A binder for this site on an SH2 domain-containing protein from Neobatrachia frogs has to deal with charged and greasy chemistry side by side. A helix displays a tryptophan among glutamates and arginines, and the neighbouring loops mix more charges with backbone groups. Covering such a surface means burying hydrocarbon without stranding polar atoms away from water. Our binder is a nanobody, and every structure and outcome here is a computer model's prediction, with nothing measured at the bench.

The target sequence is: MGLESKPWYGGEMERREAEWALRRINKDGCFLVRHSSAQNQSHSYTLAVLYHDHIYNIPIRTAGTLGFSLGKEGKRHEEVFPSIVHLIEHYQIEQLYLVNRQTSERESTALLYPALL

The starting nanobody is: QVQLVESGGGSVQAGGSLRLSCAASGNTSSLIYMGWFRQGPGKEREGVASIRLTIGFAYYTDSVKGRFTISQDNAKNTIYLQMNSLKPEDTAMYFCAGKVGGKVRFRPADRYDYWGRGTQVTVSS

Predicted starting complex, target first:
Amino acid sequence: MGLESKPWYGGEMERREAEWALRRINKDGCFLVRHSSAQNQSHSYTLAVLYHDHIYNIPIRTAGTLGFSLGKEGKRHEEVFPSIVHLIEHYQIEQLYLVNRQTSERESTALLYPALL
Amino acid sequence: QVQLVESGGGSVQAGGSLRLSCAASGNTSSLIYMGWFRQGPGKEREGVASIRLTIGFAYYTDSVKGRFTISQDNAKNTIYLQMNSLKPEDTAMYFCAGKVGGKVRFRPADRYDYWGRGTQVTVSS
């Protein structure tokens, strides 16, 4: 079952639409993956997660032919996954670390509730 | 494989209202968006409103916000466009359009895969 068939994959989807979809479900750990319409960026996918009334938009970066990783380029312990599906399945089990930029609070959640797109 | 049939067009005076309907038939489960486009005399076709069918999120062009409302009846595979406070500038052929899922499209991402034949709306001053 590939990326296009996943209930959490929204395809090309604007940030506003994605946030509306997450708040429609409104559960901590609710998530989706969307494709950015911006064609000139180094990353094309975004993981959006709702947690404690905040929506985190985390870029999914390509590592050339090696696969996909979360977050900003150059992290010391960057984990690379062979596909976006593998990446999401990993974080459905393992904790994803979140930093709220406004409060500087550090939180974590697994990806618990697909947005059902 | 999807057919779209518009109805509800006609002539009205400025300030009046019309409701357009678009019924989808065929492989409708593949549709992720439906929407309305219009083409006035001597003008290019422009988007008016669209709706993401699974979640109901609606988009509108600025010139119709507050006057037009797109809605859906998924049991009937039909979308509607309620057009209020109509202006002569709204005069156009209105087309229903549908976009199928399962593909990511990088080239003009607002291109639609299926089109109806259109219904005429004429607003007189």
């Amino acid at each position: 079952m590939g990326l296009e068939s996943k209930p959490w994959y929204g395809g090309e989807m604007e940030r506003r639409e994605a946030e509306w979809a997450l708040r429609r479900i409104n559960k901590d750990g609710c998530f989706l993956v969307r494709h950015s319409s911006a064609q000139n960026q180094s990353h094309s996918y975004t993981l959006a997660v709702l947690y404690h009334d905040h929506i985190y938009n985390i870029p999914i970066r390509t590592a050339g032919t090696l696969g996909f990783s979360l977050g900003k380029e150059g992290k010391r312990h960057e984990e690379v996954f062979p596909s976006i599906v593998h990446l999401i399945e990993h974080y459905q089990i393992e904790q994803l670390y979140l930093v709220n930029r406004q409060t500087s609070e550090r939180e974590s959640t697994a990806l618990l509730y697909p947005a059902l797109l | 494989q999807v057919q779209l049939v518009e109805s509800g067009g006609g002539s009205v005076q400025a300030g009046g209202s019309l409701r357009l309907s678009c019924a989808a038939s065929g492989n409708t489960s593949s549709l992720i968006y439906m929407g309305w486009f219009r083409q006035g005399p001597g003008k290019e076709r422009e988007g008016v409103a669209s709706i993401r069918l699974t979640i109901g999120f609606a988009y509108y062009t600025d010139s119709v916000k507050g006057r037009f409302t797109i809605s859906q009846d998924n049991a009937k595979n039909t979308i509607y466009l309620q057009m209020n406070s109509l202006k002569p500038e709204d005069t156009a052929m209105y087309f229903c359009a549908g976009k199928v899922g399962g593909k990511v499209r990088f080239r003009p991402a607002d291109r639609y895969d299926y089109w109806g034949r259109g219904t005429q709306v004429t607003v007189s001053s």

Residues are numbered sequentially along each chain, without an antibody numbering scheme. All changes are in the nanobody, and each mutant is made from and compared with the baseline, the best design so far.

Ile55Met/Val104Gly is predicted to weaken binding greatly. In the baseline, Ile55 in CDR2 lies against the target's Trp20 and Arg24, while Val104 in CDR3 rests on its Tyr9 and His35. The mutant cannot be placed reliably. Methionine is more flexible than isoleucine and glycine has no side chain, so either could loosen the fit.

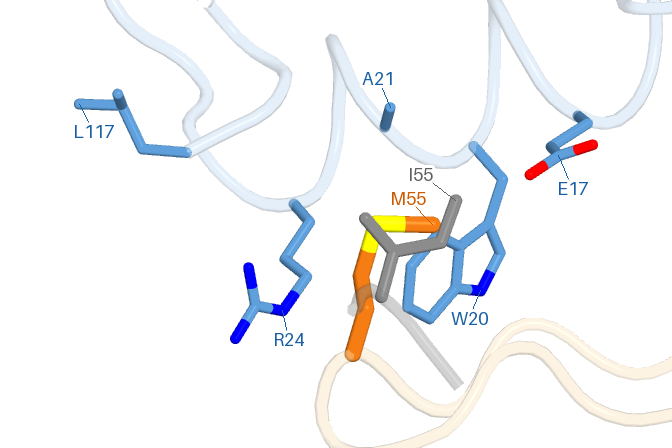
Ile55Met near target Trp20 and Arg24, with the old side chain gray, the new one orange and target residues blue. These views use one predicted model apiece and draw its polar contacts as dashes; a bond that most other predictions lack is treated as absent in the text.

Phe57Ala/Phe106Pro is also predicted to weaken binding greatly, leaving the binder's position uncertain. Phe57 in CDR2 covers the target's Arg16, Glu17 and Trp20, and Phe106 in CDR3 meets its His35 and Gln39. Alanine offers far less surface and proline constrains the backbone, but their effects cannot be separated.

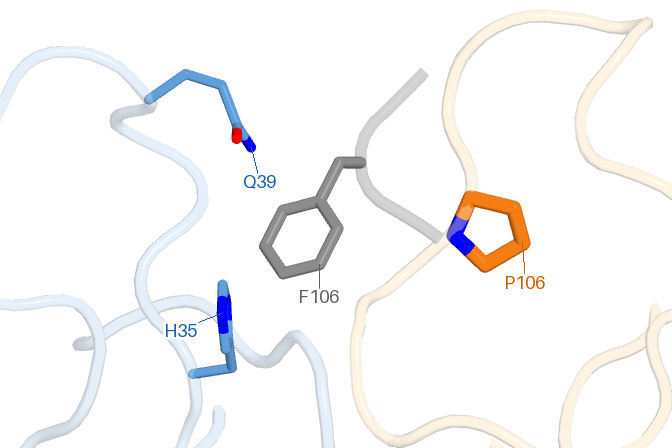
Phe106Pro, overlaid on the baseline pose, beside target His35 and Gln39.

With Phe57Tyr/Phe106Ile, the prediction is weaker binding and no dependable pose. Tyrosine keeps the ring that lies on the target helix but adds a hydroxyl needing a partner, while isoleucine replaces the ring at 106 with a branched chain. Either might disturb the packing.

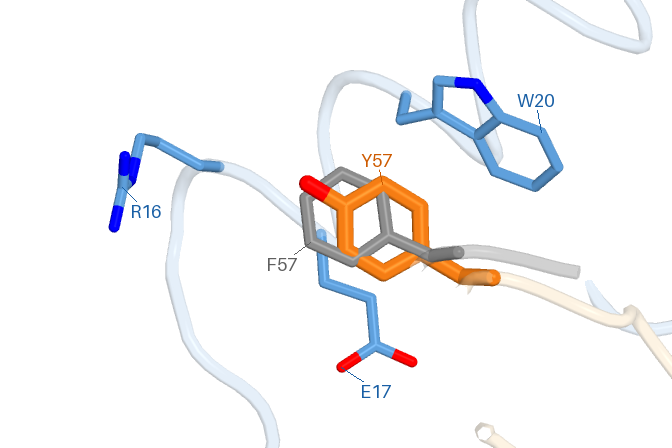
Phe57Tyr with target Arg16, Glu17 and Trp20.

Tyr33Ser/Phe106His is predicted to weaken binding, and the model cannot settle on an arrangement. Tyr33 in CDR1 both leans on the target's Glu17 and hydrogen bonds to it. Serine probably cannot reach that far, though the more polar ring at 106 may also contribute.

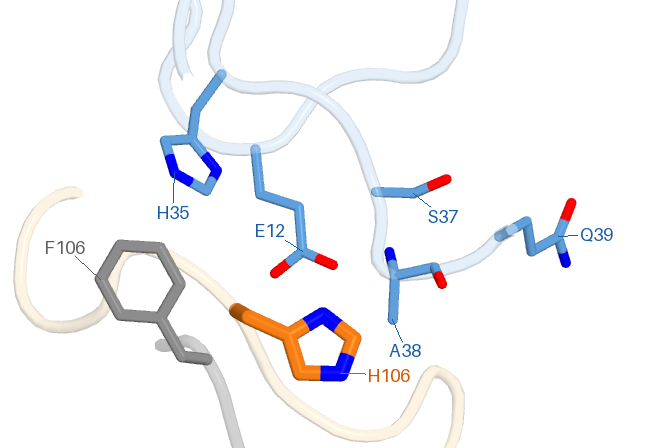
Phe106His near target Glu12, His35 and Gln39.

Tyr59Glu/Phe106Asn leaves predicted binding about the same. Tyr59 in CDR2 touches the target's Glu14 and hydrogen bonds to Glu17, whereas Glu59 forms a salt bridge with Arg16. Asn106 finds no lasting partner, and the pose shifts, costing the binder's Arg52, Thr54 and Phe57 some packing. The new charge pair may offset these losses, and the starting design stays as the baseline.

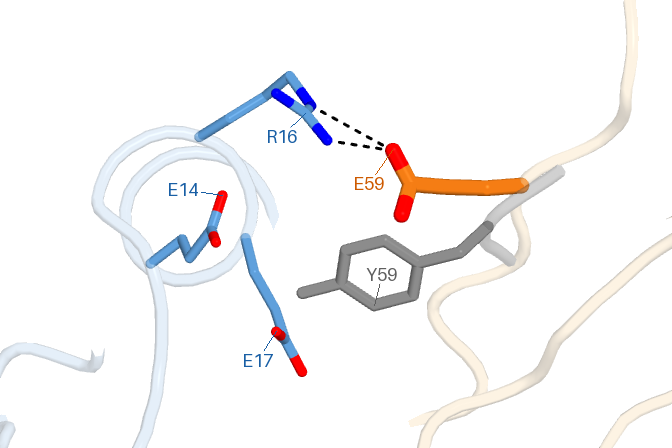
Tyr59Glu with target Glu14, Arg16 and Glu17.

Arg52His/Phe106Tyr is predicted to strengthen binding and becomes the baseline. Arg52 in CDR2 had a salt bridge to the target's Glu17, a hydrogen bond to the Gly10 backbone and packing against Met13; His52 only grazes Met13 and Glu17. The backbones of Tyr106 and Ile55 now hydrogen bond to target Glu12 and Trp20 respectively, while Thr54 and Tyr59 lose contacts. An exposed salt bridge can be worth little because water competes for both charges, so this reseating may be a good trade, though neither change is tested alone.

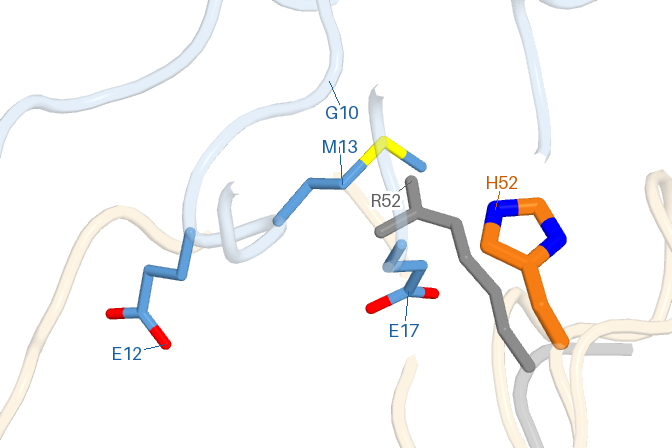
Arg52His with target Gly10, Glu12, Met13 and Glu17.

Ile55Glu on its own is predicted to weaken binding greatly, with no reliable placement. Isoleucine sits against the target's Trp20, Ala21 and Arg24. A glutamate might seem a natural partner for that arginine, but the result suggests that this spot calls for hydrocarbon, and that burying a carboxylate costs too much.

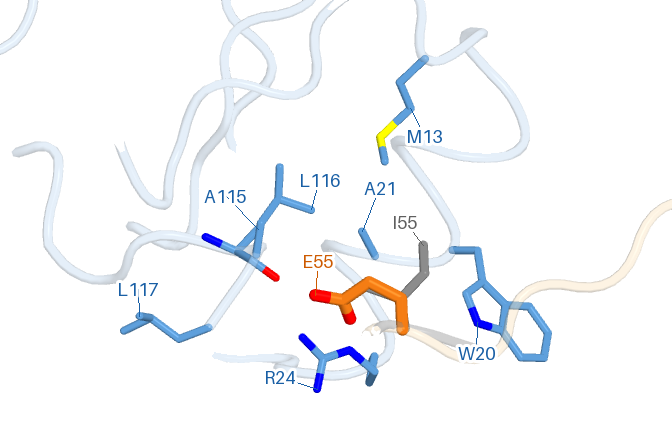
Ile55Glu, overlaid on the baseline pose, near target Trp20, Ala21 and Arg24.

Weaker binding is predicted for Phe57Ile, whose pose is also uncertain. Isoleucine is still hydrophobic, so shape probably matters: a flat ring can spread across the target's Arg16, Glu17 and Trp20 as a branched chain cannot. The earlier tyrosine mutant carried a second change, so it cannot tell us whether another ring would serve.

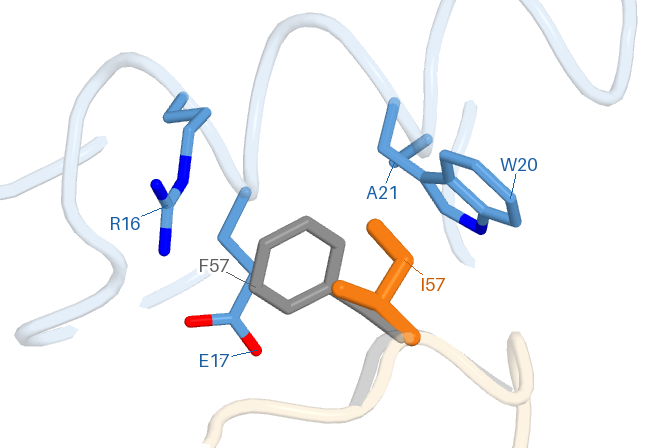
Phe57Ile, overlaid on the baseline pose, with target Arg16, Glu17 and Trp20.

Thr54Gly is predicted to weaken binding greatly and leaves no trustworthy pose. Thr54 only brushes the target's Leu116 and Leu117, so its contacts do not explain the size of the effect. Glycine may make CDR2 too flexible to hold Ile55 and Phe57 in place.

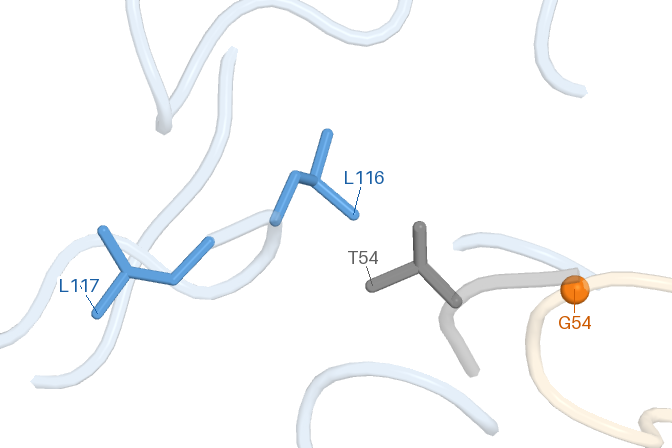
Thr54Gly beside target Leu116 and Leu117.

For Tyr33Gly/His52Leu, the model predicts much weaker binding and cannot place the nanobody with confidence. Glycine removes the ring and hydroxyl that engage the target's Glu17, and leucine puts a nonpolar group near that charge. Both mutants lacking Tyr33 fare poorly, which suggests that it matters, though each carries another change.

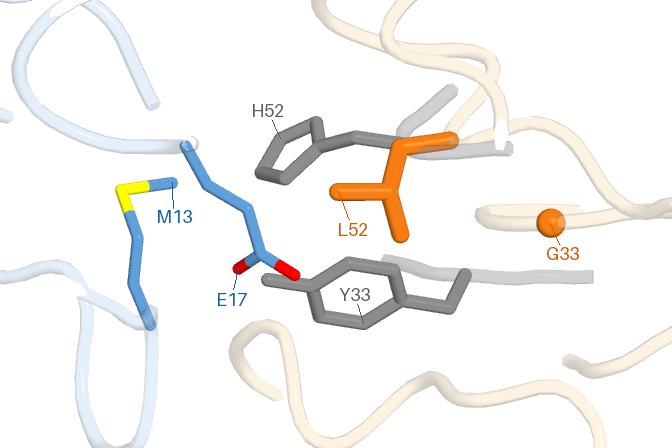
Tyr33Gly/His52Leu with target Met13 and Glu17.

Gly102Lys/Tyr106Leu is predicted to strengthen binding, and both changes are carried forward. Gly102 in CDR3 had no lasting contact, but lysine lies along the target's Glu4 and Tyr9 and hydrogen bonds to the backbone of Lys6 and Tyr9. Leu106 gives up the bond to Glu12 and gains nothing steady. The contacts point to lysine, whose long chain can carry an amino group to backbone carbonyls, but the pairing leaves that an inference.

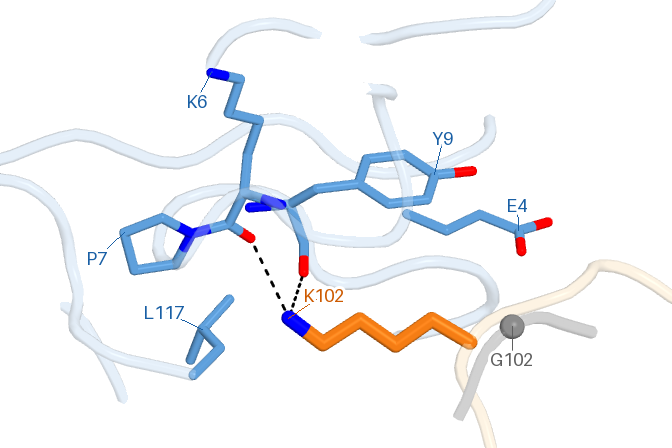
Gly102Lys with target Glu4, Lys6 and Tyr9.

His52Glu/Ile55His is predicted to weaken binding sharply, and no clear pose emerges. Glu52 would bring a negative charge near the target's Glu17, while His55 replaces the hydrocarbon on Trp20, Ala21 and Arg24 with a polar ring. Repulsion and poorer packing are both plausible causes.

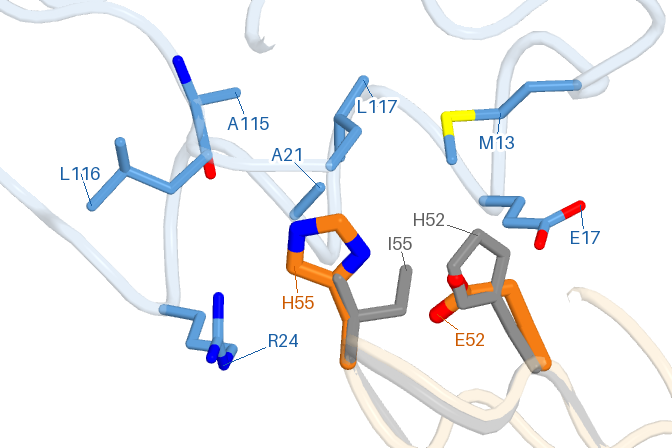
His52Glu/Ile55His, overlaid on the baseline pose, near target Glu17, Ala21 and Arg24.

A large loss of binding is predicted for Lys102His/Arg111Asn. His102 still touches the target's Glu4 and Tyr9 and adds Gly10 and Gly11, but it trades lysine's hydrogen bonds for one to the Glu4 backbone. Asn111 loses the salt bridge that Arg111 makes from CDR3 to target Glu12, and the binder's Lys103, Val104 and Arg105 each lose a contact. Removing two positive charges beside an acidic patch probably unsettles the whole loop.

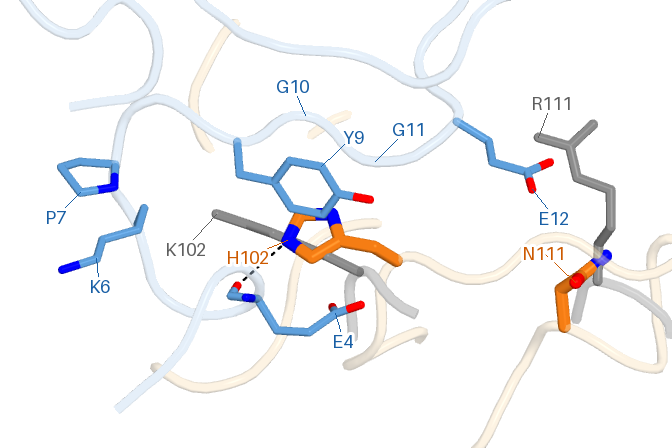
Lys102His/Arg111Asn with target Glu4, Lys6, Tyr9 and Glu12.

Lys103Arg/Val104Arg is predicted to weaken binding. Both CDR3 positions keep their packing, 103 on the target's Glu4 and 104 on Glu12 and His35, and their backbones add hydrogen bonds to Glu4 and Glu12 respectively. These contacts do not account for the loss, although bulky arginines may be costly to fit into an already basic loop.

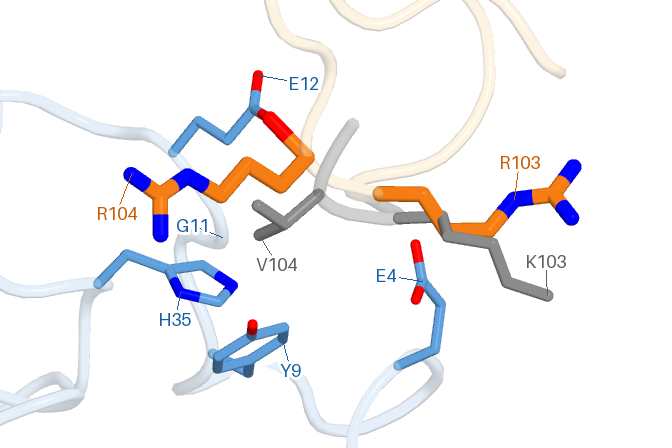
Lys103Arg/Val104Arg with target Glu4, Glu12 and His35.

Tyr59Ser is predicted to strengthen binding and joins the baseline. By now Tyr59 has no stable contact with the target, and serine makes none either, so the contacts offer no explanation. A smaller side chain may simply let the neighbouring residues settle more comfortably.

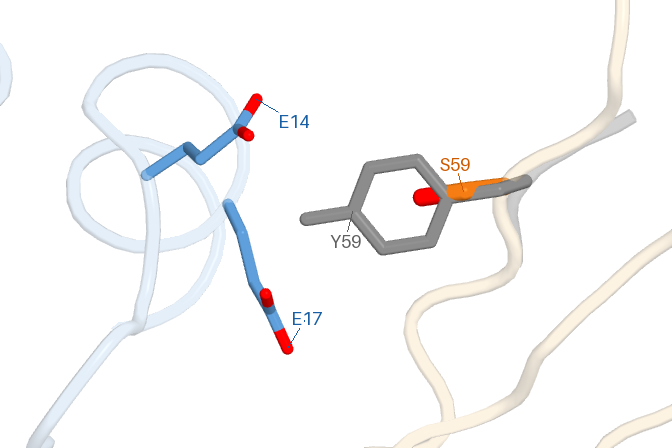
Tyr59Ser near target Glu14 and Glu17.

Ser59Tyr/Lys103Arg is predicted to weaken binding. The restored tyrosine stays clear of the target, and Arg103, like the lysine, only skims target Glu4 and Glu12. The loss comes despite a regained hydrogen bond from the Ile55 backbone to target Trp20. It agrees with the preference for serine just seen, although Arg103 may contribute.

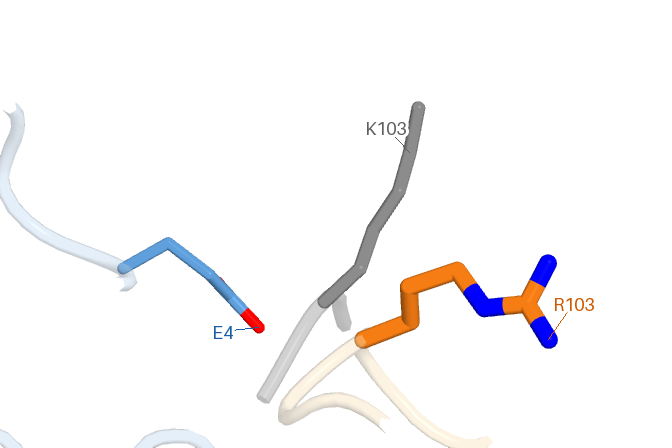
Lys103Arg beside target Glu4.

The best design overall is Arg52His/Tyr59Ser/Gly102Lys/Phe106Leu, which has a confidently modelled interface and is predicted to bind far more strongly than the start.

Its sequence is: QVQLVESGGGSVQAGGSLRLSCAASGNTSSLIYMGWFRQGPGKEREGVASIHLTIGFASYTDSVKGRFTISQDNAKNTIYLQMNSLKPEDTAMYFCAGKVGKKVRLRPADRYDYWGRGTQVTVSS

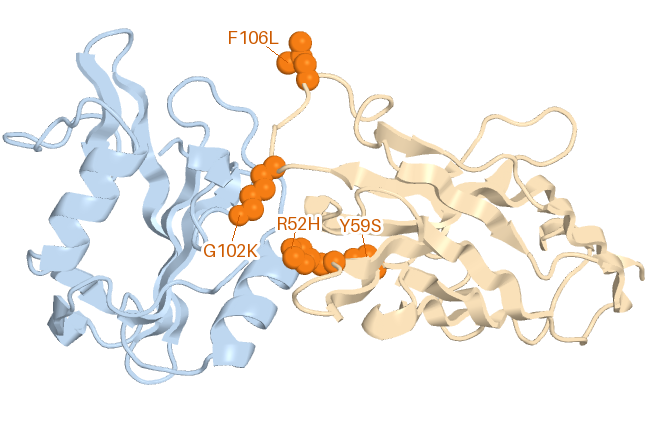
The final complex, with the target pale blue, the binder pale orange and side chains that differ from the start as orange spheres.

On the target helix, the predictions favor three nanobody side chains: a tyrosine at 33 to hydrogen bond with Glu17, a branched hydrophobic isoleucine at 55 against Trp20, Ala21 and Arg24, and a flat phenylalanine at 57 across Arg16, Glu17 and Trp20. Single changes support the choices at 55 and 57, while the case for 33 rests on paired ones. They also favor keeping threonine at 54 and a small serine at 59, although neither makes substantial contact.

In CDR3, the favored arrangement has Lys102 reaching the target backbone at Lys6 and Tyr9, a compact Val104 against Gly11, Glu12 and His35, and the target's Glu12 held by both the Arg105 backbone and an Arg111 salt bridge. Position 106 needs no steady contact of its own. The predictions argue against a negative charge at 55, a smaller aliphatic side chain at 57 and glycine at 54, and less directly against stripping the positive charges from 102 and 111 or crowding 103 and 104 with arginines.